The target is a phosphopantetheine-binding protein from Streptomyces.

Target sequence: MNDFTLDDLRGVLNQAAGEDGSFTFGDADAGLTYAELGYDSLVLLEVAAVISATWGVQVPDEAVDVSATPRGTVELVRGKRVAVPA

Starting nanobody: QVQLQESGGGLVQAGSSLRLACAATGSLSGLLSMGWYRQAPGKQRGMVAIITGRGATTYADSVKGRFTISRDNAKNTVYLQMNSLKPEDTATYYCHAVIRRSPGPGSGSDVYWGQGTQVTVSS

Here is the predicted structure of the unmutated complex.
Amino acid sequence: MNDFTLDDLRGVLNQAAGEDGSFTFGDADAGLTYAELGYDSLVLLEVAAVISATWGVQVPDEAVDVSATPRGTVELVRGKRVAVPA
Amino acid sequence: QVQLQESGGGLVQAGSSLRLACAATGSLSGLLSMGWYRQAPGKQRGMVAIITGRGATTYADSVKGRFTISRDNAKNTVYLQMNSLKPEDTATYYCHAVIRRSPGPGSGSDVYWGQGTQVTVSS
Repeated sequence: MNDFTLDDLRGVLNQAAGEDGSFTFGDADAGLTYAELGYDSLVLLEVAAVISATWGVQVPDEAVDVSATPRGTVELVRGKRVAVPA
Repeated sequence: QVQLQESGGGLVQAGSSLRLACAATGSLSGLLSMGWYRQAPGKQRGMVAIITGRGATTYADSVKGRFTISRDNAKNTVYLQMNSLKPEDTATYYCHAVIRRSPGPGSGSDVYWGQGTQVTVSS
């Protein structure tokens, strides 16, 4: 299945925050907000741009706000992909 | 192992100011964020303010312009300056910290909470 996953998001965040990625969240952390995980809005803007370019979807603003969660991002992006192809 | 100790709560009149402090003990290596949450009776605990390890700040809309979070790295202490307090700010305020568990991809993090300090704002 060609779905957007938590692993995909981890990779995009790692790319946007830099190679030395001082943090890589675990699956249990997917319910913490991006602010709690130490991300800022500049990194999340890059994340949204990369997701849009790579997966060809419009990323909702709420999916990558600092108050959003990695789990929430995955769910919202997957909802966009699943709803388009029938 | 990290312990968080809040101080500075109390009973004040509307329009007053308070400054909360949260002192952390233990290792803060791998600190991702510290911040303040609050919970009023009958409500869910909600974010008030967060400061990241690199100093970026985030505030709940209801406190923007009135509250300021800051961190003293030398003392491992986070402060919440609360100005123009309103009765709706009445709550137990909890210190919160997120610390990376260990180096490496997917290692996860630990969440720590303080015991809470009561802030009561009378009209």

Every structure and change in binding described here is computed rather than measured.

Carrying leucine 32 to isoleucine, serine 33 to arginine and serine 107 to asparagine, the binder forms a far weaker predicted interaction than the starting design. No reliable pose emerges. Binder Ser33 normally sits against target Glu36 and hydrogen-bonds to its backbone, so arginine may be too large there, though the trial doesn't isolate it.

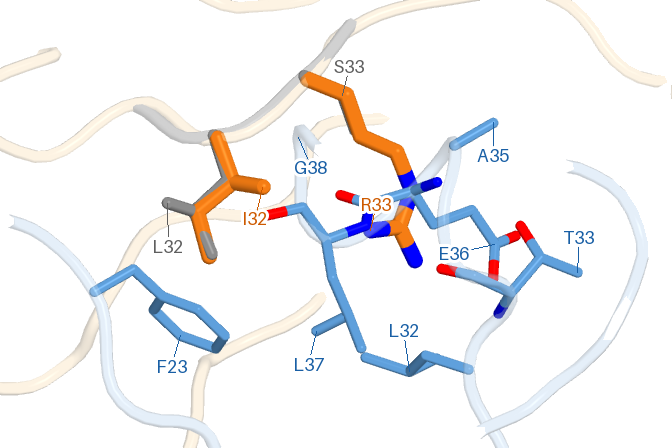
Serine 33 to arginine and leucine 32 to isoleucine, overlaid on the earlier pose near target Phe23, Glu36 and Leu37, with old side chains gray, new ones orange and target residues blue. Only one of the repeated predictions is pictured each time, with dashes for its possible hydrogen bonds; a bond that most other predictions lack is treated as absent in the text.

If leucine 32 to isoleucine and alanine 56 to serine are applied, predicted binding goes down. Ile32 touches target Phe23 and Leu37 as leucine did, Ser56 still only grazes target Asp40, and binder Ile50 gains contact with target Glu36. These contacts don't explain the drop.

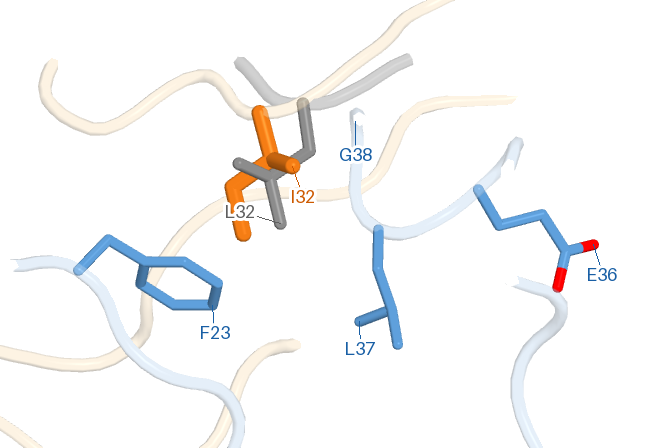
Leucine 32 to isoleucine beside target Phe23 and Leu37.

With arginine 54 to serine and serine 109 to valine, the binder is predicted to bind more readily, and this becomes the parent for the next trial. Position 54 gives up only glancing contact with target Gly38 and Asp40. In CDR3, Val109 loses serine's side-chain hydrogen bond to target Asp29 but keeps the backbone one, and rests against both Asp29 and Phe23. Covering that aromatic ring plausibly helps, although either substitution could be responsible.

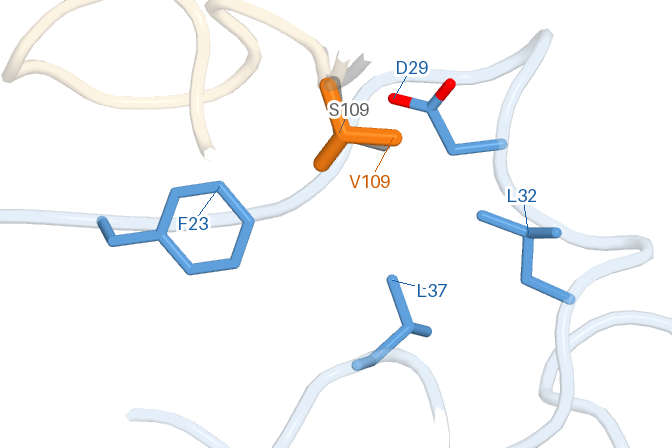
Serine 109 to valine beside target Phe23 and Asp29.

Here's what glycine 106 to asparagine and glycine 108 to glutamine do: they sharply lower predicted affinity. The variant can't be placed with confidence. In the parent, Gly106 pairs backbone to backbone with target Thr24 and Gly108 skims the same target loop, so these side chains may disturb a close fit.

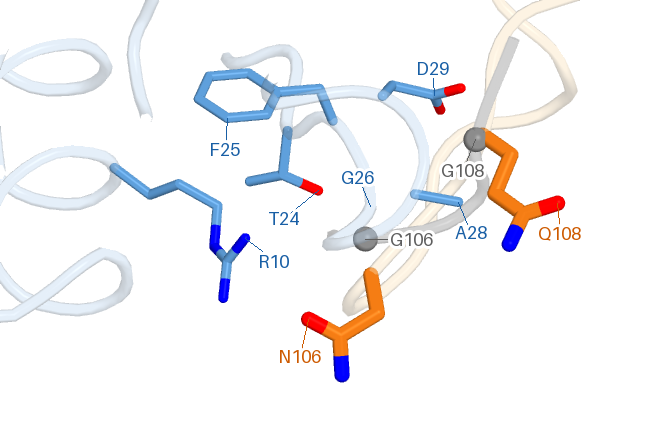
Glycine 106 to asparagine and glycine 108 to glutamine near target Thr24, Phe25 and Asp29.

The binder is changed by isoleucine 50 to methionine and valine 98 to threonine. What follows is weaker predicted binding. Met50 keeps the contact with target Ala35, while Thr98 stays against target Glu36 and adds a hydrogen bond to its backbone. Binder Ala56 and Val109 gain contacts too, so the loss has no obvious structural explanation.

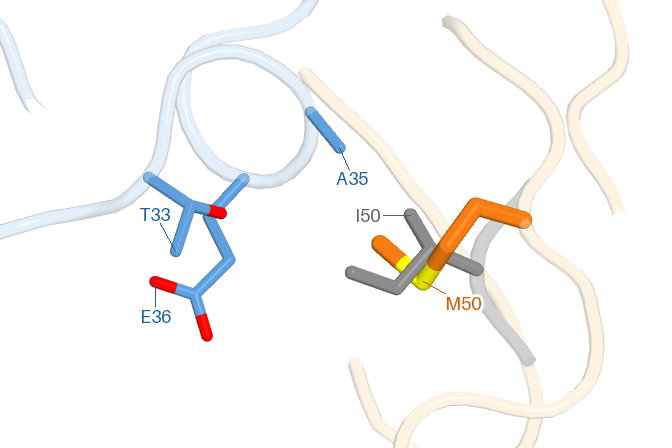
Isoleucine 50 to methionine beside target Ala35 and Glu36.

Carrying isoleucine 50 to aspartate and serine 107 to methionine, the binder is predicted to hold the target far more weakly than the parent does. There is no dependable pose. Aspartate replaces a hydrophobic contact on target Ala35 with a negative charge near Glu36, a likely penalty, though Met107 may contribute.

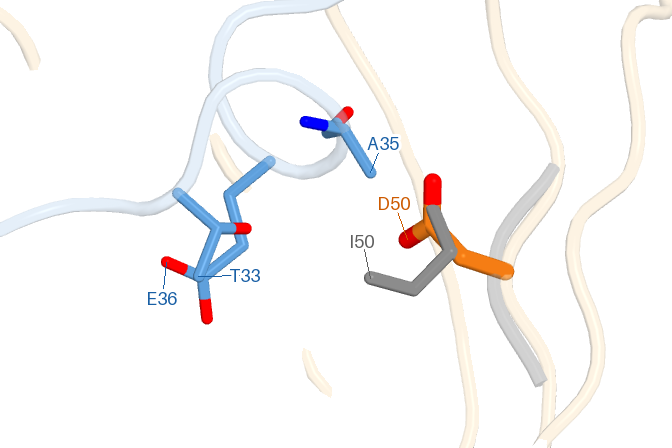
Isoleucine 50 to aspartate, overlaid on the earlier pose near target Ala35 and Glu36.

If you apply leucine 32 to arginine and alanine 56 to asparagine, computed binding goes up, and both pass into the parent. Arg32 keeps leucine's contacts with target Phe23 and Leu37 and adds a hydrogen bond to the Leu37 backbone. Arginine can do both jobs because it has a greasy stem and a polar tip. Asn56 turns a light touch on target Asp40 into packing and a hydrogen bond, so the credit can't be divided.

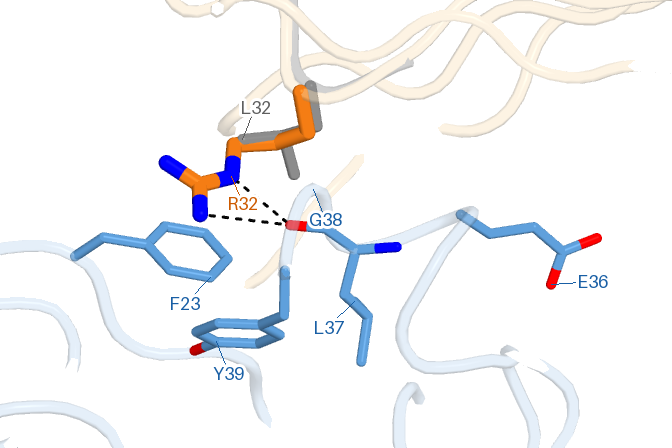
Leucine 32 to arginine beside target Phe23 and Leu37.

Given threonine 52 to isoleucine, asparagine 56 to serine and glycine 108 to asparagine, the binder binds more readily in the model, and all three carry forward. Ile52 extends from target Gly38 to Asp40, while Ser56 gives up the hydrogen bond to Asp40. Asn108, where glycine made little contact, lies against target Phe25, hydrogen-bonds to the Thr24 backbone and uses its own backbone to bond to Asp29.

The neighboring contacts shift too. Binder Gly106 now pairs with the backbone of target Asp27 and Ala28, and binder Ser107 bonds to Asp29. Binder Val109 lets go of Asp29, and binder Val111 leaves target Leu32. The new network may outweigh those losses.

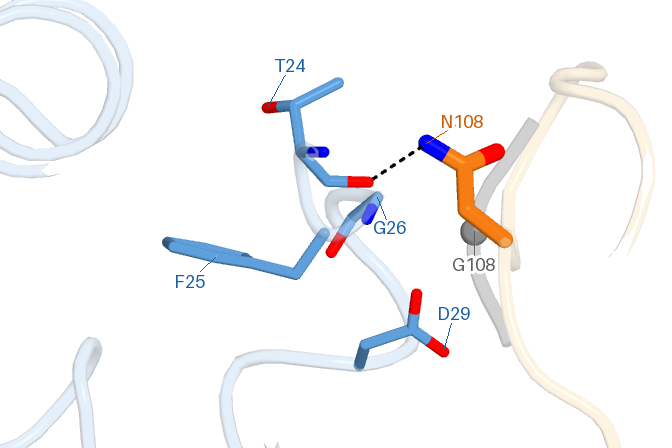
Glycine 108 to asparagine beside target Thr24, Phe25 and Asp29.

Here's what reverting arginine 32 to leucine and valine 109 to serine does: it greatly lowers predicted affinity. Leu32 still touches target Phe23 and Leu37, but lacks the Leu37 backbone bond and the salt bridge to target Asp20 that arginine makes in this parent. Ser109 trades target Phe23 for hydrogen bonds to Asp29, and binder Arg100 loses its bond to the target Ser22 backbone. Apparently the regained bonds can't replace the grip around Phe23.

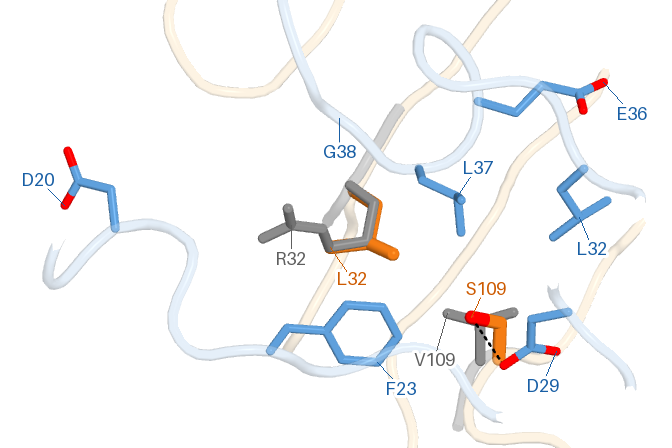
Arginine 32 to leucine and valine 109 to serine near target Asp20, Phe23 and Asp29.

The next trial changes isoleucine 52 to serine and serine 107 to histidine. What follows is a large predicted impairment, with no trustworthy pose. Serine may be too small to cover target Gly38 and Asp40, and histidine may not reproduce the bond from Ser107 to target Asp29.

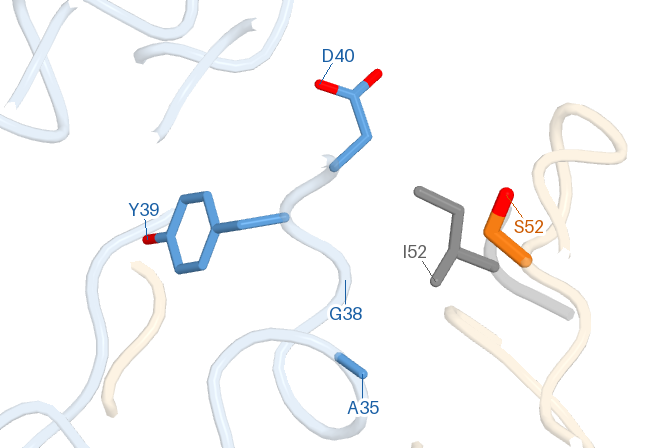
Isoleucine 52 to serine, overlaid on the earlier pose near target Gly38 and Asp40.

Carrying histidine 96 to arginine, arginine 100 to methionine and glycine 106 to glutamine, the binder forms a weaker modelled interaction than the parent. Arg96 gains a salt bridge to target Glu36, and Gln106 preserves glycine's backbone bonds. Met100 spreads over target Phe23, Thr24 and Phe25 but loses the Ser22 bond. Binder Arg32 switches from target Asp20 to Glu19, and both it and binder Val109 come off Phe23, which may cost more than the new bridge returns.

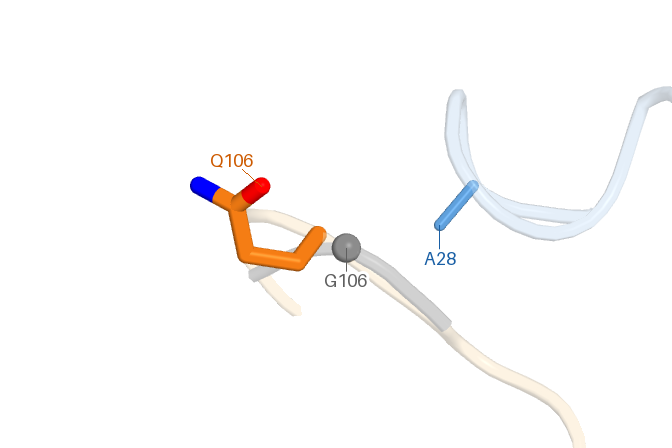
Glycine 106 to glutamine beside target Ala28.

If valine 98 to tyrosine and serine 107 to tyrosine go in, expected binding falls steeply. The binder adopts a different pose. Instead of meeting target Glu36 and Asp29, both positions now touch target Glu46, with Tyr98 hydrogen-bonding to it and also reaching target Gln15 and Val50. Probably the original site can't accommodate one or both rings.

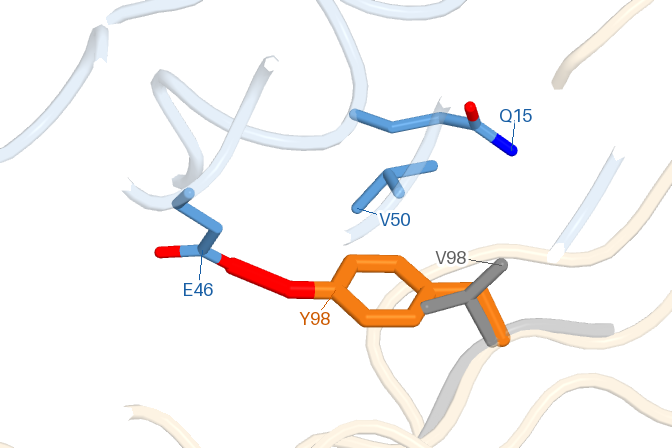
Valine 98 to tyrosine near target Gln15, Glu46 and Val50, with the old binder overlaid on the new pose.

With serine 56 to isoleucine and arginine 100 to alanine, the binder is predicted to bind far less readily. Ile56 settles against target Asp40, but Ala100 no longer holds target Ser22 or Phe23. The pose shifts, binder Arg32 loses its bonds to target Asp20 and Leu37, and binder Gly106 loses its bond to target Asp27. That suggests Arg100 helps position the other contacts, though it isn't tested alone.

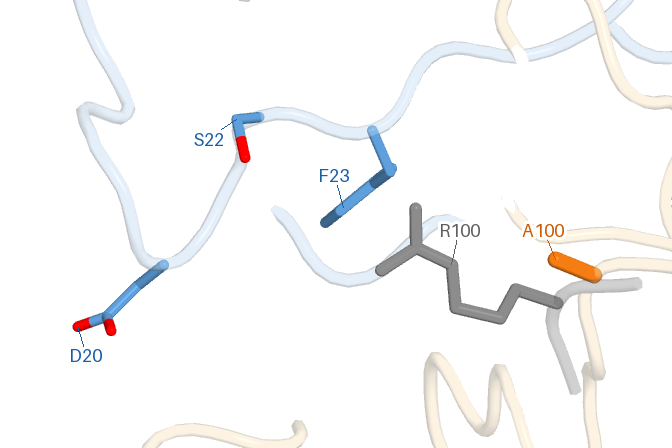
Arginine 100 to alanine near target Asp20, Ser22 and Phe23.

Here's the effect of serine 56 to asparagine with glycine 106 to tyrosine: much lower predicted affinity. Asn56 regains its hydrogen bond to target Asp40, while Tyr106 abandons the backbone pairing with target Asp27 and Ala28 to lie against Arg10 and Thr24. Binder Ser107 swaps Asp29 for the Thr24 backbone, binder Thr58 leaves target Val66, and binder Arg100 loses its Ser22 bond. Since Asn56 appeared in an earlier improvement, tyrosine is the likelier cause.

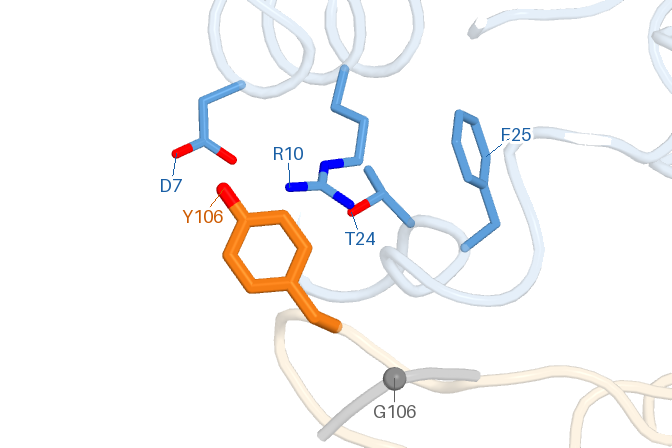
Glycine 106 to tyrosine near target Arg10 and Thr24, with the old binder overlaid on the new pose.

The parent is changed by isoleucine 50 to alanine, serine 107 to glycine and valine 109 to isoleucine. The result is a severe loss of computed binding, and the pose is uncertain. Alanine likely covers less of target Ala35, glycine has no hydroxyl for target Asp29, and isoleucine adds bulk by target Phe23. Any of these could matter.

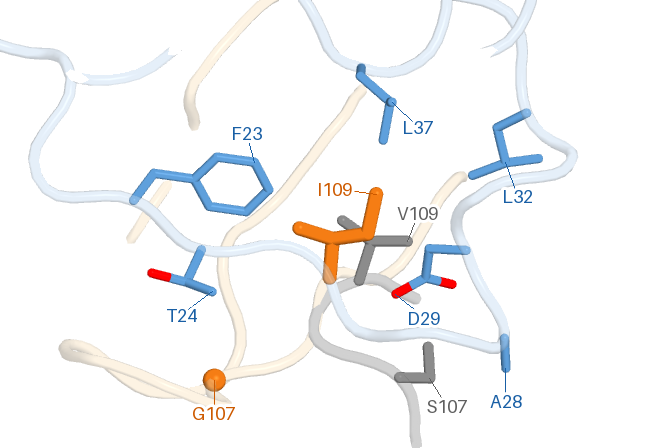
Valine 109 to isoleucine and serine 107 to glycine near target Phe23 and Asp29.

Carrying serine 33 to glutamine and valine 109 to glutamate, the binder has a far weaker predicted interaction than the parent, and no convincing pose. Glutamine may crowd target Glu36 where serine fits closely. Glutamate replaces a hydrophobic partner of target Phe23 with a charge that nearby Asp29 could repel.

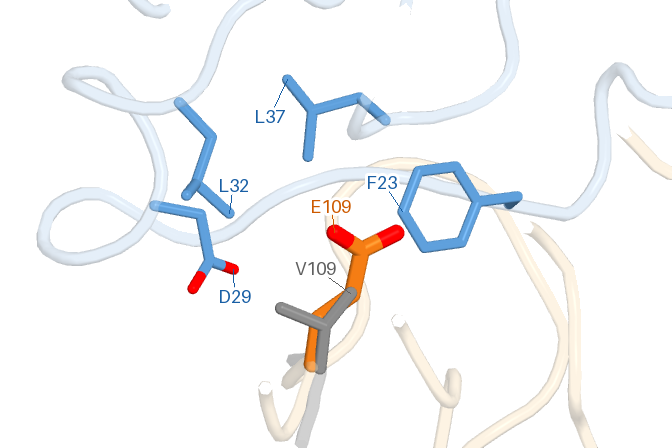
Valine 109 to glutamate, overlaid on the earlier pose near target Phe23 and Asp29.

The best design is therefore the one from the eighth trial, with a confidently modelled interface and far better predicted binding than the start. It carries leucine 32 to arginine, threonine 52 to isoleucine, arginine 54 to serine, alanine 56 to serine, glycine 108 to asparagine and serine 109 to valine.

Final sequence: QVQLQESGGGLVQAGSSLRLACAATGSLSGLRSMGWYRQAPGKQRGMVAIIIGSGSTTYADSVKGRFTISRDNAKNTVYLQMNSLKPEDTATYYCHAVIRRSPGPGSNVDVYWGQGTQVTVSS

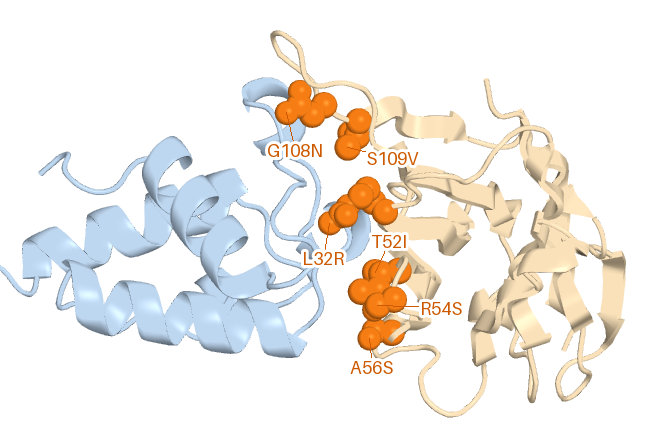
The whole final complex, with the target pale blue, the binder pale orange and side chains that differ from the start as orange spheres.

For this target, the predictions favor surrounding its Phe23 with binder Arg32, Arg100 and Val109. Valine supplies a compact hydrophobic surface, while the arginines combine packing with bonds to target Asp20 and the backbones of Leu37 and Ser22. In CDR3 they also favor glycine at 106 and small hydrogen-bonding side chains at 107 and 108, along the target stretch from Thr24 to Asp29. Target Glu36 is held by binder Ser33, Tyr37, His96 and Val98. In CDR2, isoleucines at 50 and 52 cover target Ala35, Gly38 and Asp40, and binder Thr58 meets target Val66.

The predictions disfavor bulky residues at binder positions 33, 98, 106 and 107, acids at 50 or 109, and shortened side chains at 50, 52 or 100. Because every trial combines substitutions, treat each of these single-position preferences as an inference.